Tuning a nanobody against a MarR family regulator

The starting design is a nanobody that sits across the helices, strands and loops of its target, a MarR family winged helix-turn-helix transcriptional regulator from Pseudomonadota. All structures and binding changes described here are computed predictions, not laboratory measurements.

Target sequence: MAEHIADPEADRTLTLAGDLRVALGAVIRRLRDQANPGDLTWSQKSVLSRIEREGPATISALARAEGVRPQSMGATVSGLETAGWLHGAPDPNDGRQTVLSLTPACVDMIRA

Starting nanobody: EVQLVESGGGLVQAGGSLRLSCVASGIDVEKHYLAWYRQPPGNERDWVATIYLRFIRYADSVKGRFTVSRDNAKNTLYLQMNSLEPEDTATYYCWDGINNIWGQGTLVTVSS

Here is the predicted structure of the unmutated complex.
């Protein structure tokens, strides 16, 4: 994983802002999932957006960032992999973990 | 057919520098999850660095000394290696994580 070196106070502020956004996003996500059956869920879109914005991540890192349990994130990721939007590769630092990235097809769709 | 061809290896004195190239065909290096690995003589293959979109990560042992870059127009991945140490002696490989394709490798020997 790439090492992120930042000012400790700025890093704490970004973390707090991220936690608040995740909590609010969880509420909004539930409402939108109910409103849009058959499309990508808000949870799926949030995961794709996060990877696009912050780079490849493990399921545990995504679950923590999105405020859900790892089992729930596993299901979300599995759906995205089956749909062809995510691809998993071995984590260089721990070969038992998988790092998820957007497929080339997903990158093309986002840029279109 | 996806192919990766490494070049630029050779013999270099400790403290020296070397730039490796990995020319790709059949994929777009901008969109693929790509990495450099190295295999020291008689040892297992070790992760060196990963590049995916704008995200780059390095193994602790090379951080600050090695720099990954790519030239999208030439569809080529680079590894700039500075401050080389005898422990960096290895065959260096590039890897496409999407297709799980490896190059043939280029040998780097660092003499003291």
């Amino acid at each position: 994983m790439a090492e992120h070196i930042a000012d400790p106070e700025a890093d704490r502020t970004l973390t707090l802002a991220g936690d608040l956004r995740v909590a609010l996003g969880a509420v909004i996500r539930r409402l939108r999932d109910q409103a849009n059956p058959g499309d990508l869920t808000w949870s799926q879109k949030s995961v794709l957006s996060r990877i696009e914005r912050e780079g490849p991540a493990t399921i545990s890192a995504l679950a923590r960032a999105e405020g859900v349990r790892p089992q729930s994130m596993g299901a979300t990721v599995s759906g995205l992999e089956t749909a062809g939007w995510l691809h998993g590769a071995p984590d260089p630092n721990d070969g038992r973990q998988t790092v998820l990235s957007l497929t080339p097809a997903c990158v093309d769709m986002i840029r279109a | 057919e996806v192919q990766l061809v490494e070049s630029g290896g050779g013999l270099v004195q400790a403290g020296g520098s070397l730039r490796l190239s990995c020319v790709a065909s059949g994929i777009d290096v901008e969109k693929h999850y790509l990495a450099w690995y190295r295999q020291p003589p008689g040892n297992e293959r070790d992760w060196v660095a990963t590049i995916y979109l704008r995200f780059i990560r390095y193994a602790d042992s090379v951080k600050g000394r090695f720099t990954v870059s790519r030239d999208n127009a030439k569809n080529t991945l680079y590894l700039q290696m500075n401050s080389l140490e005898p422990e960096d002696t290895a065959t260096y490989y590039c890897w496409d994580g999407i297709n799980n394709i490896w190059g043939q490798g280029t040998l780097v020997t660092v003499s003291s």

Residues are numbered sequentially along each chain, without an antibody numbering scheme. The nanobody's CDR1 lies against the target helix carrying Pro104, Val107, Asp108 and Arg111, where binder Glu30 and Lys31 form salt bridges with Arg111 and Asp108. CDR2 reaches from that helix to another helix end and loop, target Glu52 through Pro56. CDR3 meets the strand at target His87, and framework Trp47 rests on target Pro92.

The first mutant is L53F, in CDR2, where the binder's leucine packs against target Val107. Predicted affinity decreases sharply, and the starting design stays. The mutant has no reliable modelled pose, so the reason is a guess: a rigid benzyl group may not fit where the smaller leucine meets the helix.

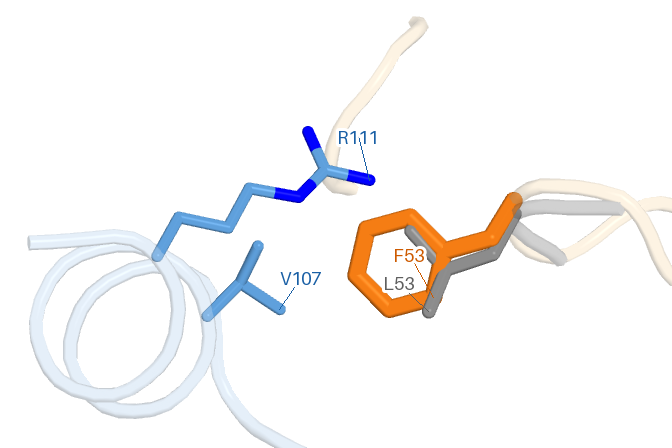
L53F beside target Val107 and Arg111, with the old side chain in gray, the new one in orange and target residues in blue. Each close-up shows one of several predicted models, with close polar atoms joined by dashes; some don't hold up in repeat predictions, and the text doesn't count them.

Next door is R54W. The binder's arginine forms a salt bridge with target Glu52 and hydrogen bonds to the backbone of Glu52 and Arg53. This change is expected to reduce affinity greatly, and no dependable pose emerges. Backbone carbonyls at the end of a helix welcome hydrogen bond donors, and a stiff indole probably cannot reach them as arginine does.

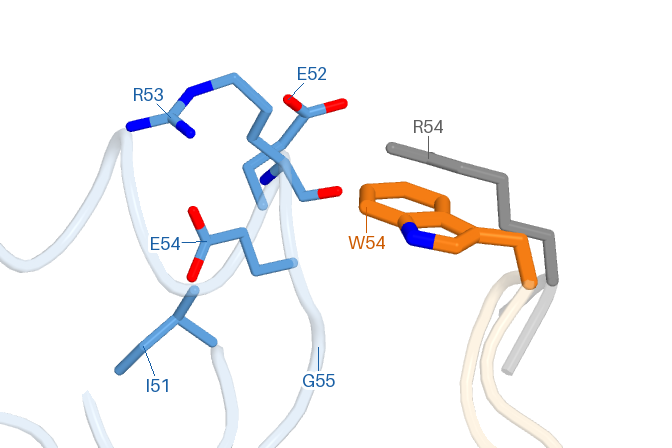
R54W laid onto the earlier design's pose, near target Ile51 through Gly55.

Y52E replaces a CDR2 tyrosine that packs on target Pro56, Ser101 and Leu102 and hydrogen bonds to the Leu102 backbone. The result is a large decrease in predicted affinity, with the binder's placement left uncertain. Glutamate normally cannot donate a hydrogen bond through its side chain, and its charge may be costly to bury here.

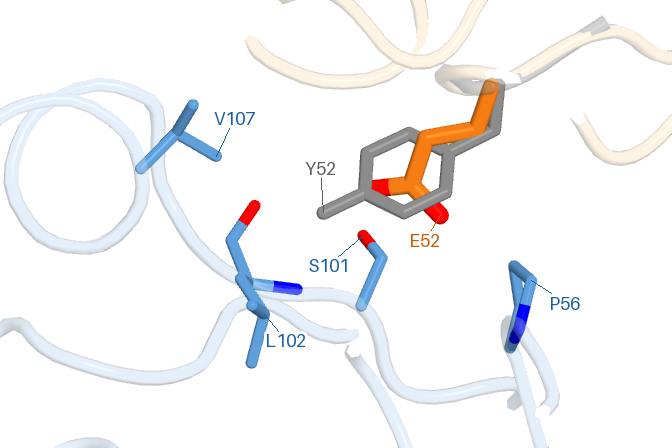
Y52E laid onto the earlier design's pose, with target Pro56, Ser101, Leu102 and Val107.

In CDR1, H32Y changes a histidine that rests against target Pro104. Predicted affinity increases, making this the best design so far and the base for what follows. The tyrosine touches the same proline and finds no new partner. Aromatic rings stack well on proline, so the larger, less polar ring may simply make more of that contact.

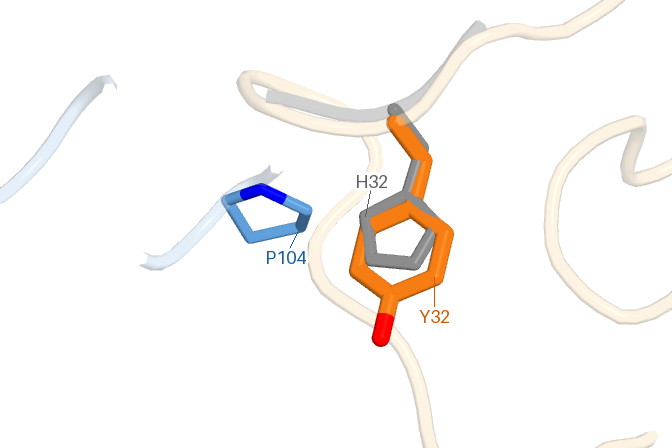
H32Y next to target Pro104.

F55H alters the CDR2 phenylalanine that lies across target Arg53, Glu54, Gly55 and Pro56. It is expected to reduce affinity and is set aside. Histidine hydrogen bonds to the backbone of target Glu52 and Gly55 and still packs on Glu54 and Gly55, but it lets go of Arg53 and Pro56. The new polar contacts apparently do not repay the lost coverage.

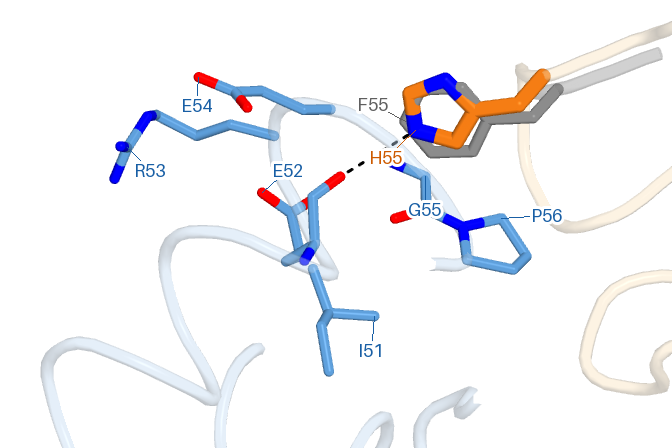
F55H against target Ile51 through Pro56.

R54Y returns to the binder arginine that engages target Glu52 and the backbone of Glu52 and Arg53. Predicted affinity decreases steeply, and the complex cannot be modelled with confidence. Like tryptophan, tyrosine puts a rigid ring in place of a flexible, positively charged donor, which this helix end seems to accept poorly.

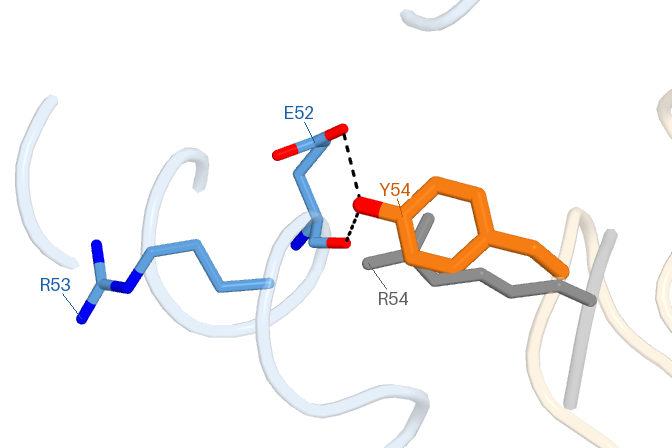
R54Y near target Glu52 and Arg53.

L53I/I98V pairs a change at the CDR2 leucine on target Val107 with one at the CDR3 isoleucine on target His87. Together they are expected to reduce affinity substantially, and neither is kept. Ile53 still touches Val107, and Val98 packs on His87 and bonds to it through its own backbone, but the whole pose shifts. Binder Tyr37 and Trp95 take over target Pro92 from Trp47, and Tyr52 gains target Gly55. Meanwhile, binder Tyr33 leaves Ala89, and Arg54 loses its bond to the Glu52 backbone. These modest changes of shape may reseat the binder unfavorably, though their effects cannot be separated.

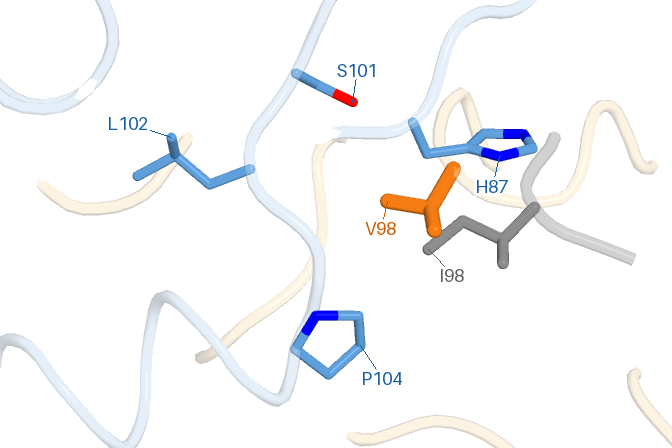
I98V, from the L53I/I98V mutant, with target His87, Ser101, Leu102 and Pro104.

Y33D takes the CDR1 tyrosine that packs on target Pro56, Ala89 and Val99 and makes it an aspartate. Predicted affinity decreases, so the tyrosine stays. The aspartate only grazes target Ser101. It is probably too short and too polar to cover this nonpolar patch.

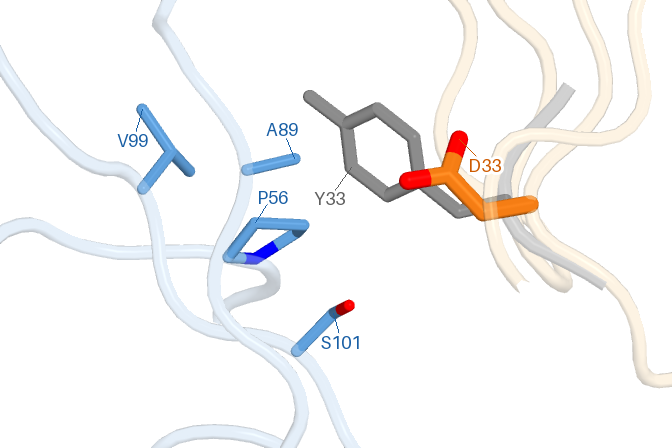
Y33D among target Pro56, Ala89, Val99 and Ser101.

G97K adds a side chain to the CDR3 glycine whose backbone hydrogen bonds to target His87. A large decrease in predicted affinity follows, and the change is dropped. Lysine packs on His87 and Ala89 and bonds to the backbone of target Val99, but the original backbone bond is gone. Binder Tyr33 also loses Ala89, and Phe55 loses target Arg53. The long side chain seems to make room for itself at its neighbors' expense.

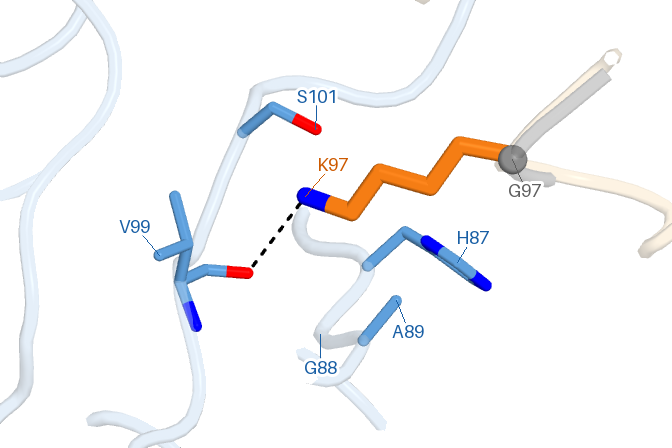
G97K with target His87, Gly88, Ala89, Val99 and Ser101.

With Y33R, the binder tyrosine over target Pro56, Ala89 and Val99 becomes an arginine. This is expected to reduce affinity. Arginine hydrogen bonds to target His87 and Ser101 but abandons the tyrosine's packing, and binder Phe55 comes off target Arg53. Hydrogen bonds look like a poor trade for covering the patch.

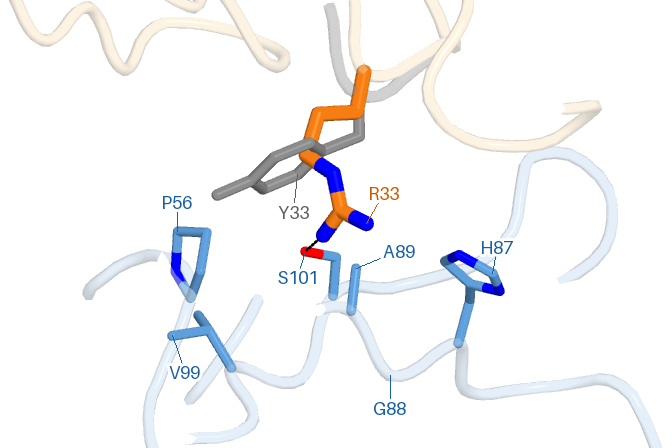
Y33R with target Pro56, His87, Ala89, Val99 and Ser101.

Y33W offers the same Pro56, Ala89 and Val99 surface a bigger ring. Predicted affinity decreases much further than with either charged residue, and no trustworthy pose is found. Being aromatic is evidently not enough at binder position 33, where the space may fit one ring but not two fused ones.

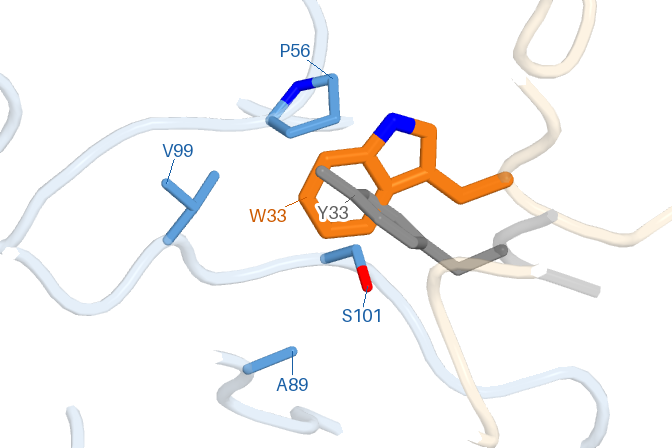
Y33W near target Pro56, Ala89, Val99 and Ser101.

Y32D changes the binder tyrosine that now rests on target Pro104. Predicted affinity decreases, and the best design so far still carries only H32Y. Aspartate hardly reaches the proline, which fits the idea that this position benefits from a broad ring face.

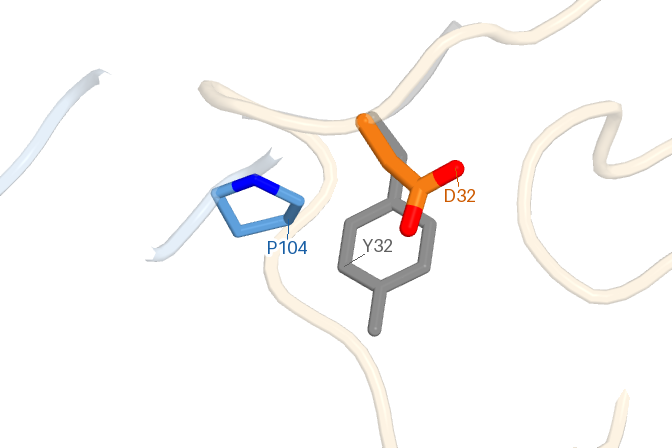
Y32D beside target Pro104.

I98L rearranges the branching of the CDR3 residue that packs on target His87. Predicted affinity is essentially unchanged, and isoleucine is retained. Leucine packs on His87 and Pro104 and bonds to His87 through its backbone, while binder Lys31 loses its packing on target Asp108. The small gains and losses may cancel.

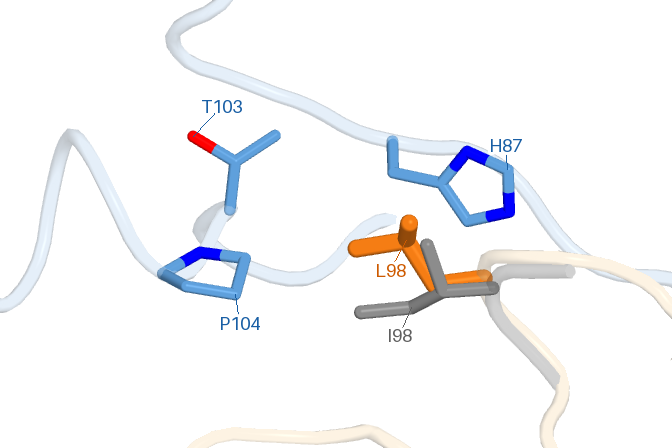
I98L with target His87, Thr103 and Pro104.

K31R/F55Y makes two conservative changes. Binder Lys31 packs on target Pro104, Val107 and Asp108 and forms a salt bridge with Asp108, while Phe55 covers target Arg53 through Pro56. The pair is expected to reduce affinity greatly and is discarded. Yet Arg31 keeps the lysine's contacts, and Tyr55 keeps the ring's packing while adding hydrogen bonds to the backbone of target Glu52, Arg53 and Glu54. The contacts do not explain the loss, and neither change can be singled out.

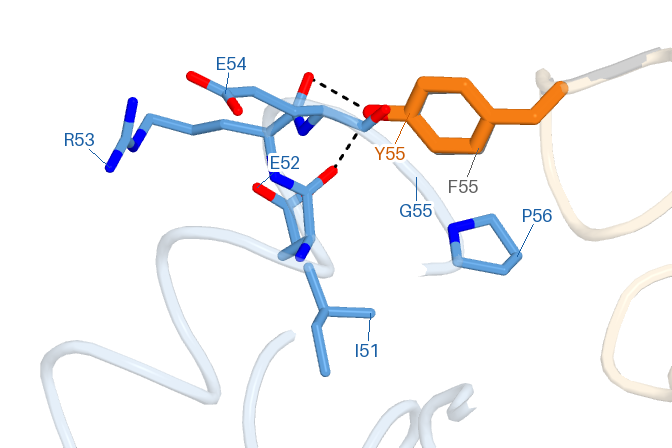
F55Y, from the K31R/F55Y mutant, against target Ile51 through Pro56.

Y52A/R57L changes two CDR2 residues: the tyrosine that packs on target Pro56, Ser101 and Leu102 and bonds to the Leu102 backbone, and an arginine with no consistent target contact. Predicted affinity decreases drastically, with no settled pose. Alanine has no way to make the side-chain bond to Leu102, which is a plausible cause, but R57L could also contribute by altering the binder's own structure.

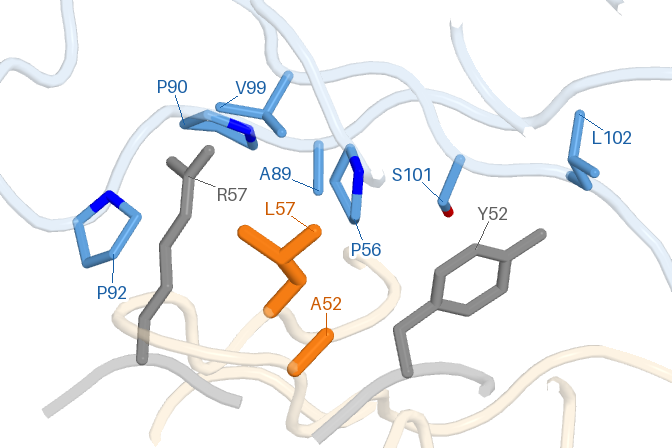
Y52A/R57L with target Pro56, Ala89, Pro90, Pro92, Val99, Ser101 and Leu102.

E30D/I98Y shortens the CDR1 glutamate that pairs with target Arg111 and enlarges the CDR3 isoleucine on target His87. The combination is expected to enhance affinity, and both changes join H32Y in the best design so far. Asp30 keeps the salt bridge and adds a hydrogen bond from its backbone to Arg111. Tyr98 spans target His87, Thr103 and Pro104. A closer hold on the arginine and a wider packing surface could each help, but the credit belongs to the pair.

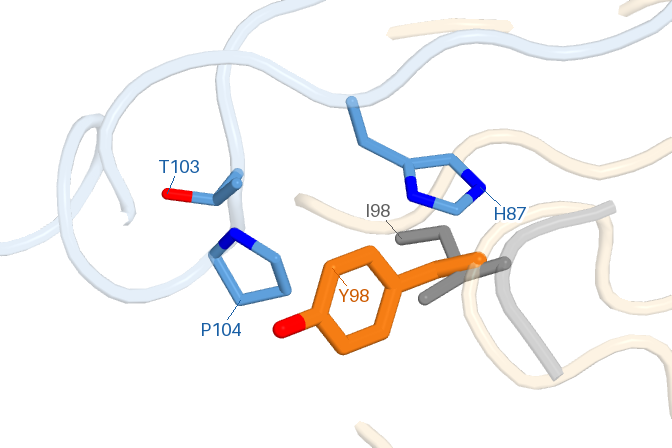
I98Y, from the E30D/I98Y mutant, with target His87, Thr103 and Pro104.

Y52Q changes the CDR2 tyrosine, which in this design packs on target Pro56 and Ser101 and bonds to the Leu102 backbone. Predicted affinity increases, and the change is carried forward. Glutamine keeps the hydrogen bond and packs on Leu102 itself. The gain comes even though binder Tyr33 loses target Ala89 and Arg54 loses both its salt bridge and its backbone bond with target Glu52, so the contacts explain it only in part. Glutamine is nearly the same shape as the glutamate tried earlier, but it is neutral and can donate a hydrogen bond. That suggests the site needs an uncharged donor more than a ring.

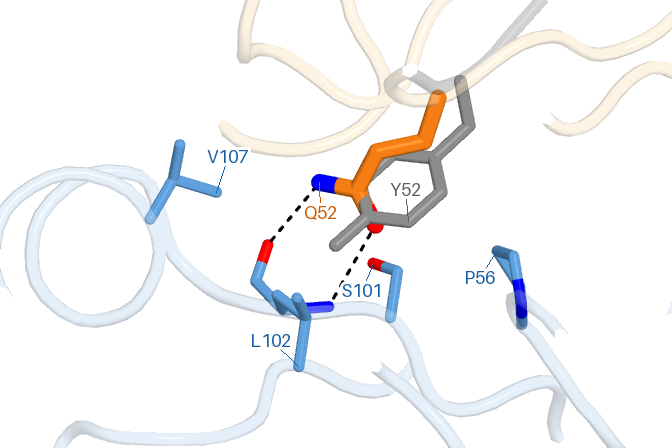
Y52Q with target Pro56, Ser101, Leu102 and Val107.

Y32R puts an arginine in place of the binder tyrosine on target Pro104. It is expected to reduce affinity, so Tyr32 remains. Arginine still packs on the proline, but a flexible, charged side chain probably makes a poorer partner for it than a flat ring.

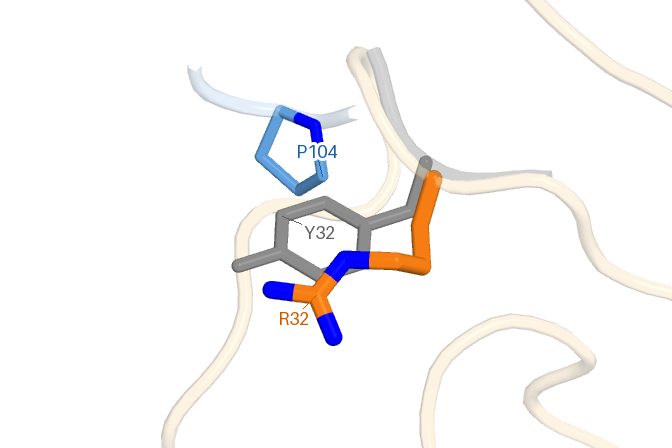
Y32R next to target Pro104.

G97S revisits the CDR3 glycine whose backbone bonds to target His87. Predicted affinity holds about level, and glycine is kept. Serine preserves the backbone bond and adds a side-chain hydrogen bond to His87. A small residue appears to fit where lysine does not, although the extra bond brings no clear benefit.

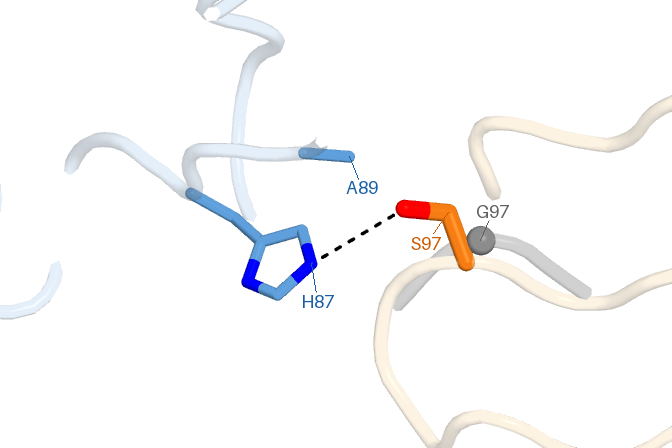
G97S with target His87 and Ala89.

The best design overall is E30D/H32Y/Y52Q/I98Y. Its interface is modelled with confidence, and its predicted affinity is far higher than that of the starting nanobody.

Final nanobody: EVQLVESGGGLVQAGGSLRLSCVASGIDVDKYYLAWYRQPPGNERDWVATIQLRFIRYADSVKGRFTVSRDNAKNTLYLQMNSLEPEDTATYYCWDGYNNIWGQGTLVTVSS

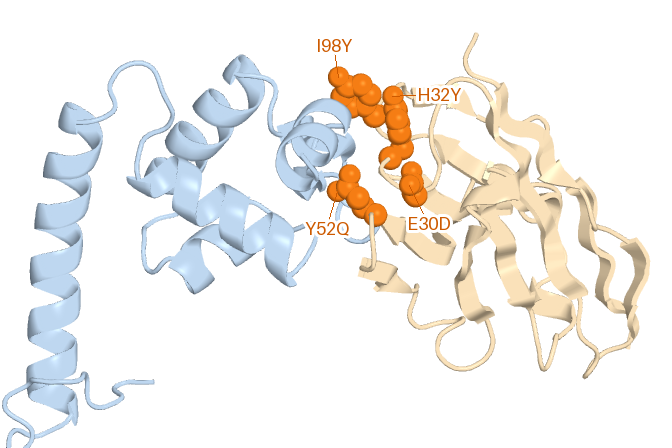
The whole final complex, with the target in pale blue, the binder in pale orange and the side chains that differ from the start as orange spheres.

Along the target's Pro104 to Arg111 helix, the predictions favor a mix of paired charges and close packing. Binder Asp30 meets Arg111, Lys31 meets Asp108, and Leu53 rests on Val107. Tyrosine is the preferred residue at position 32, on target Pro104. A second tyrosine at 98 spans target His87, Thr103 and Pro104, though its advantage is seen only together with Asp30.

Elsewhere, the predictions favor a neutral hydrogen bond donor at binder position 52 for the target's Leu102 backbone, with glutamine ahead of tyrosine. Position 54 does best with arginine, which keeps its bond to the target's Arg53 backbone even after the salt bridge is gone. Phenylalanine at 55 covers target Glu52 through Pro56, and tyrosine at 33 ends up on Pro56 and Ser101. Position 97 should stay small, glycine or serine, so that its backbone can hold target His87. Binder Trp47 on Pro92 and Asn93 and Trp95 on Ala89 complete the modelled interface, but neither is tested.

The changes to avoid, by these predictions, are charges at binder positions 32 and 33, an acid at 52, tryptophan at 33, phenylalanine at 53, large aromatics at 54, histidine at 55 and a long side chain at 97. The pairs L53I/I98V, K31R/F55Y and Y52A/R57L are also disfavored. Extra hydrogen bonds alone are a poor guide on this target, especially when they displace packing that is already there.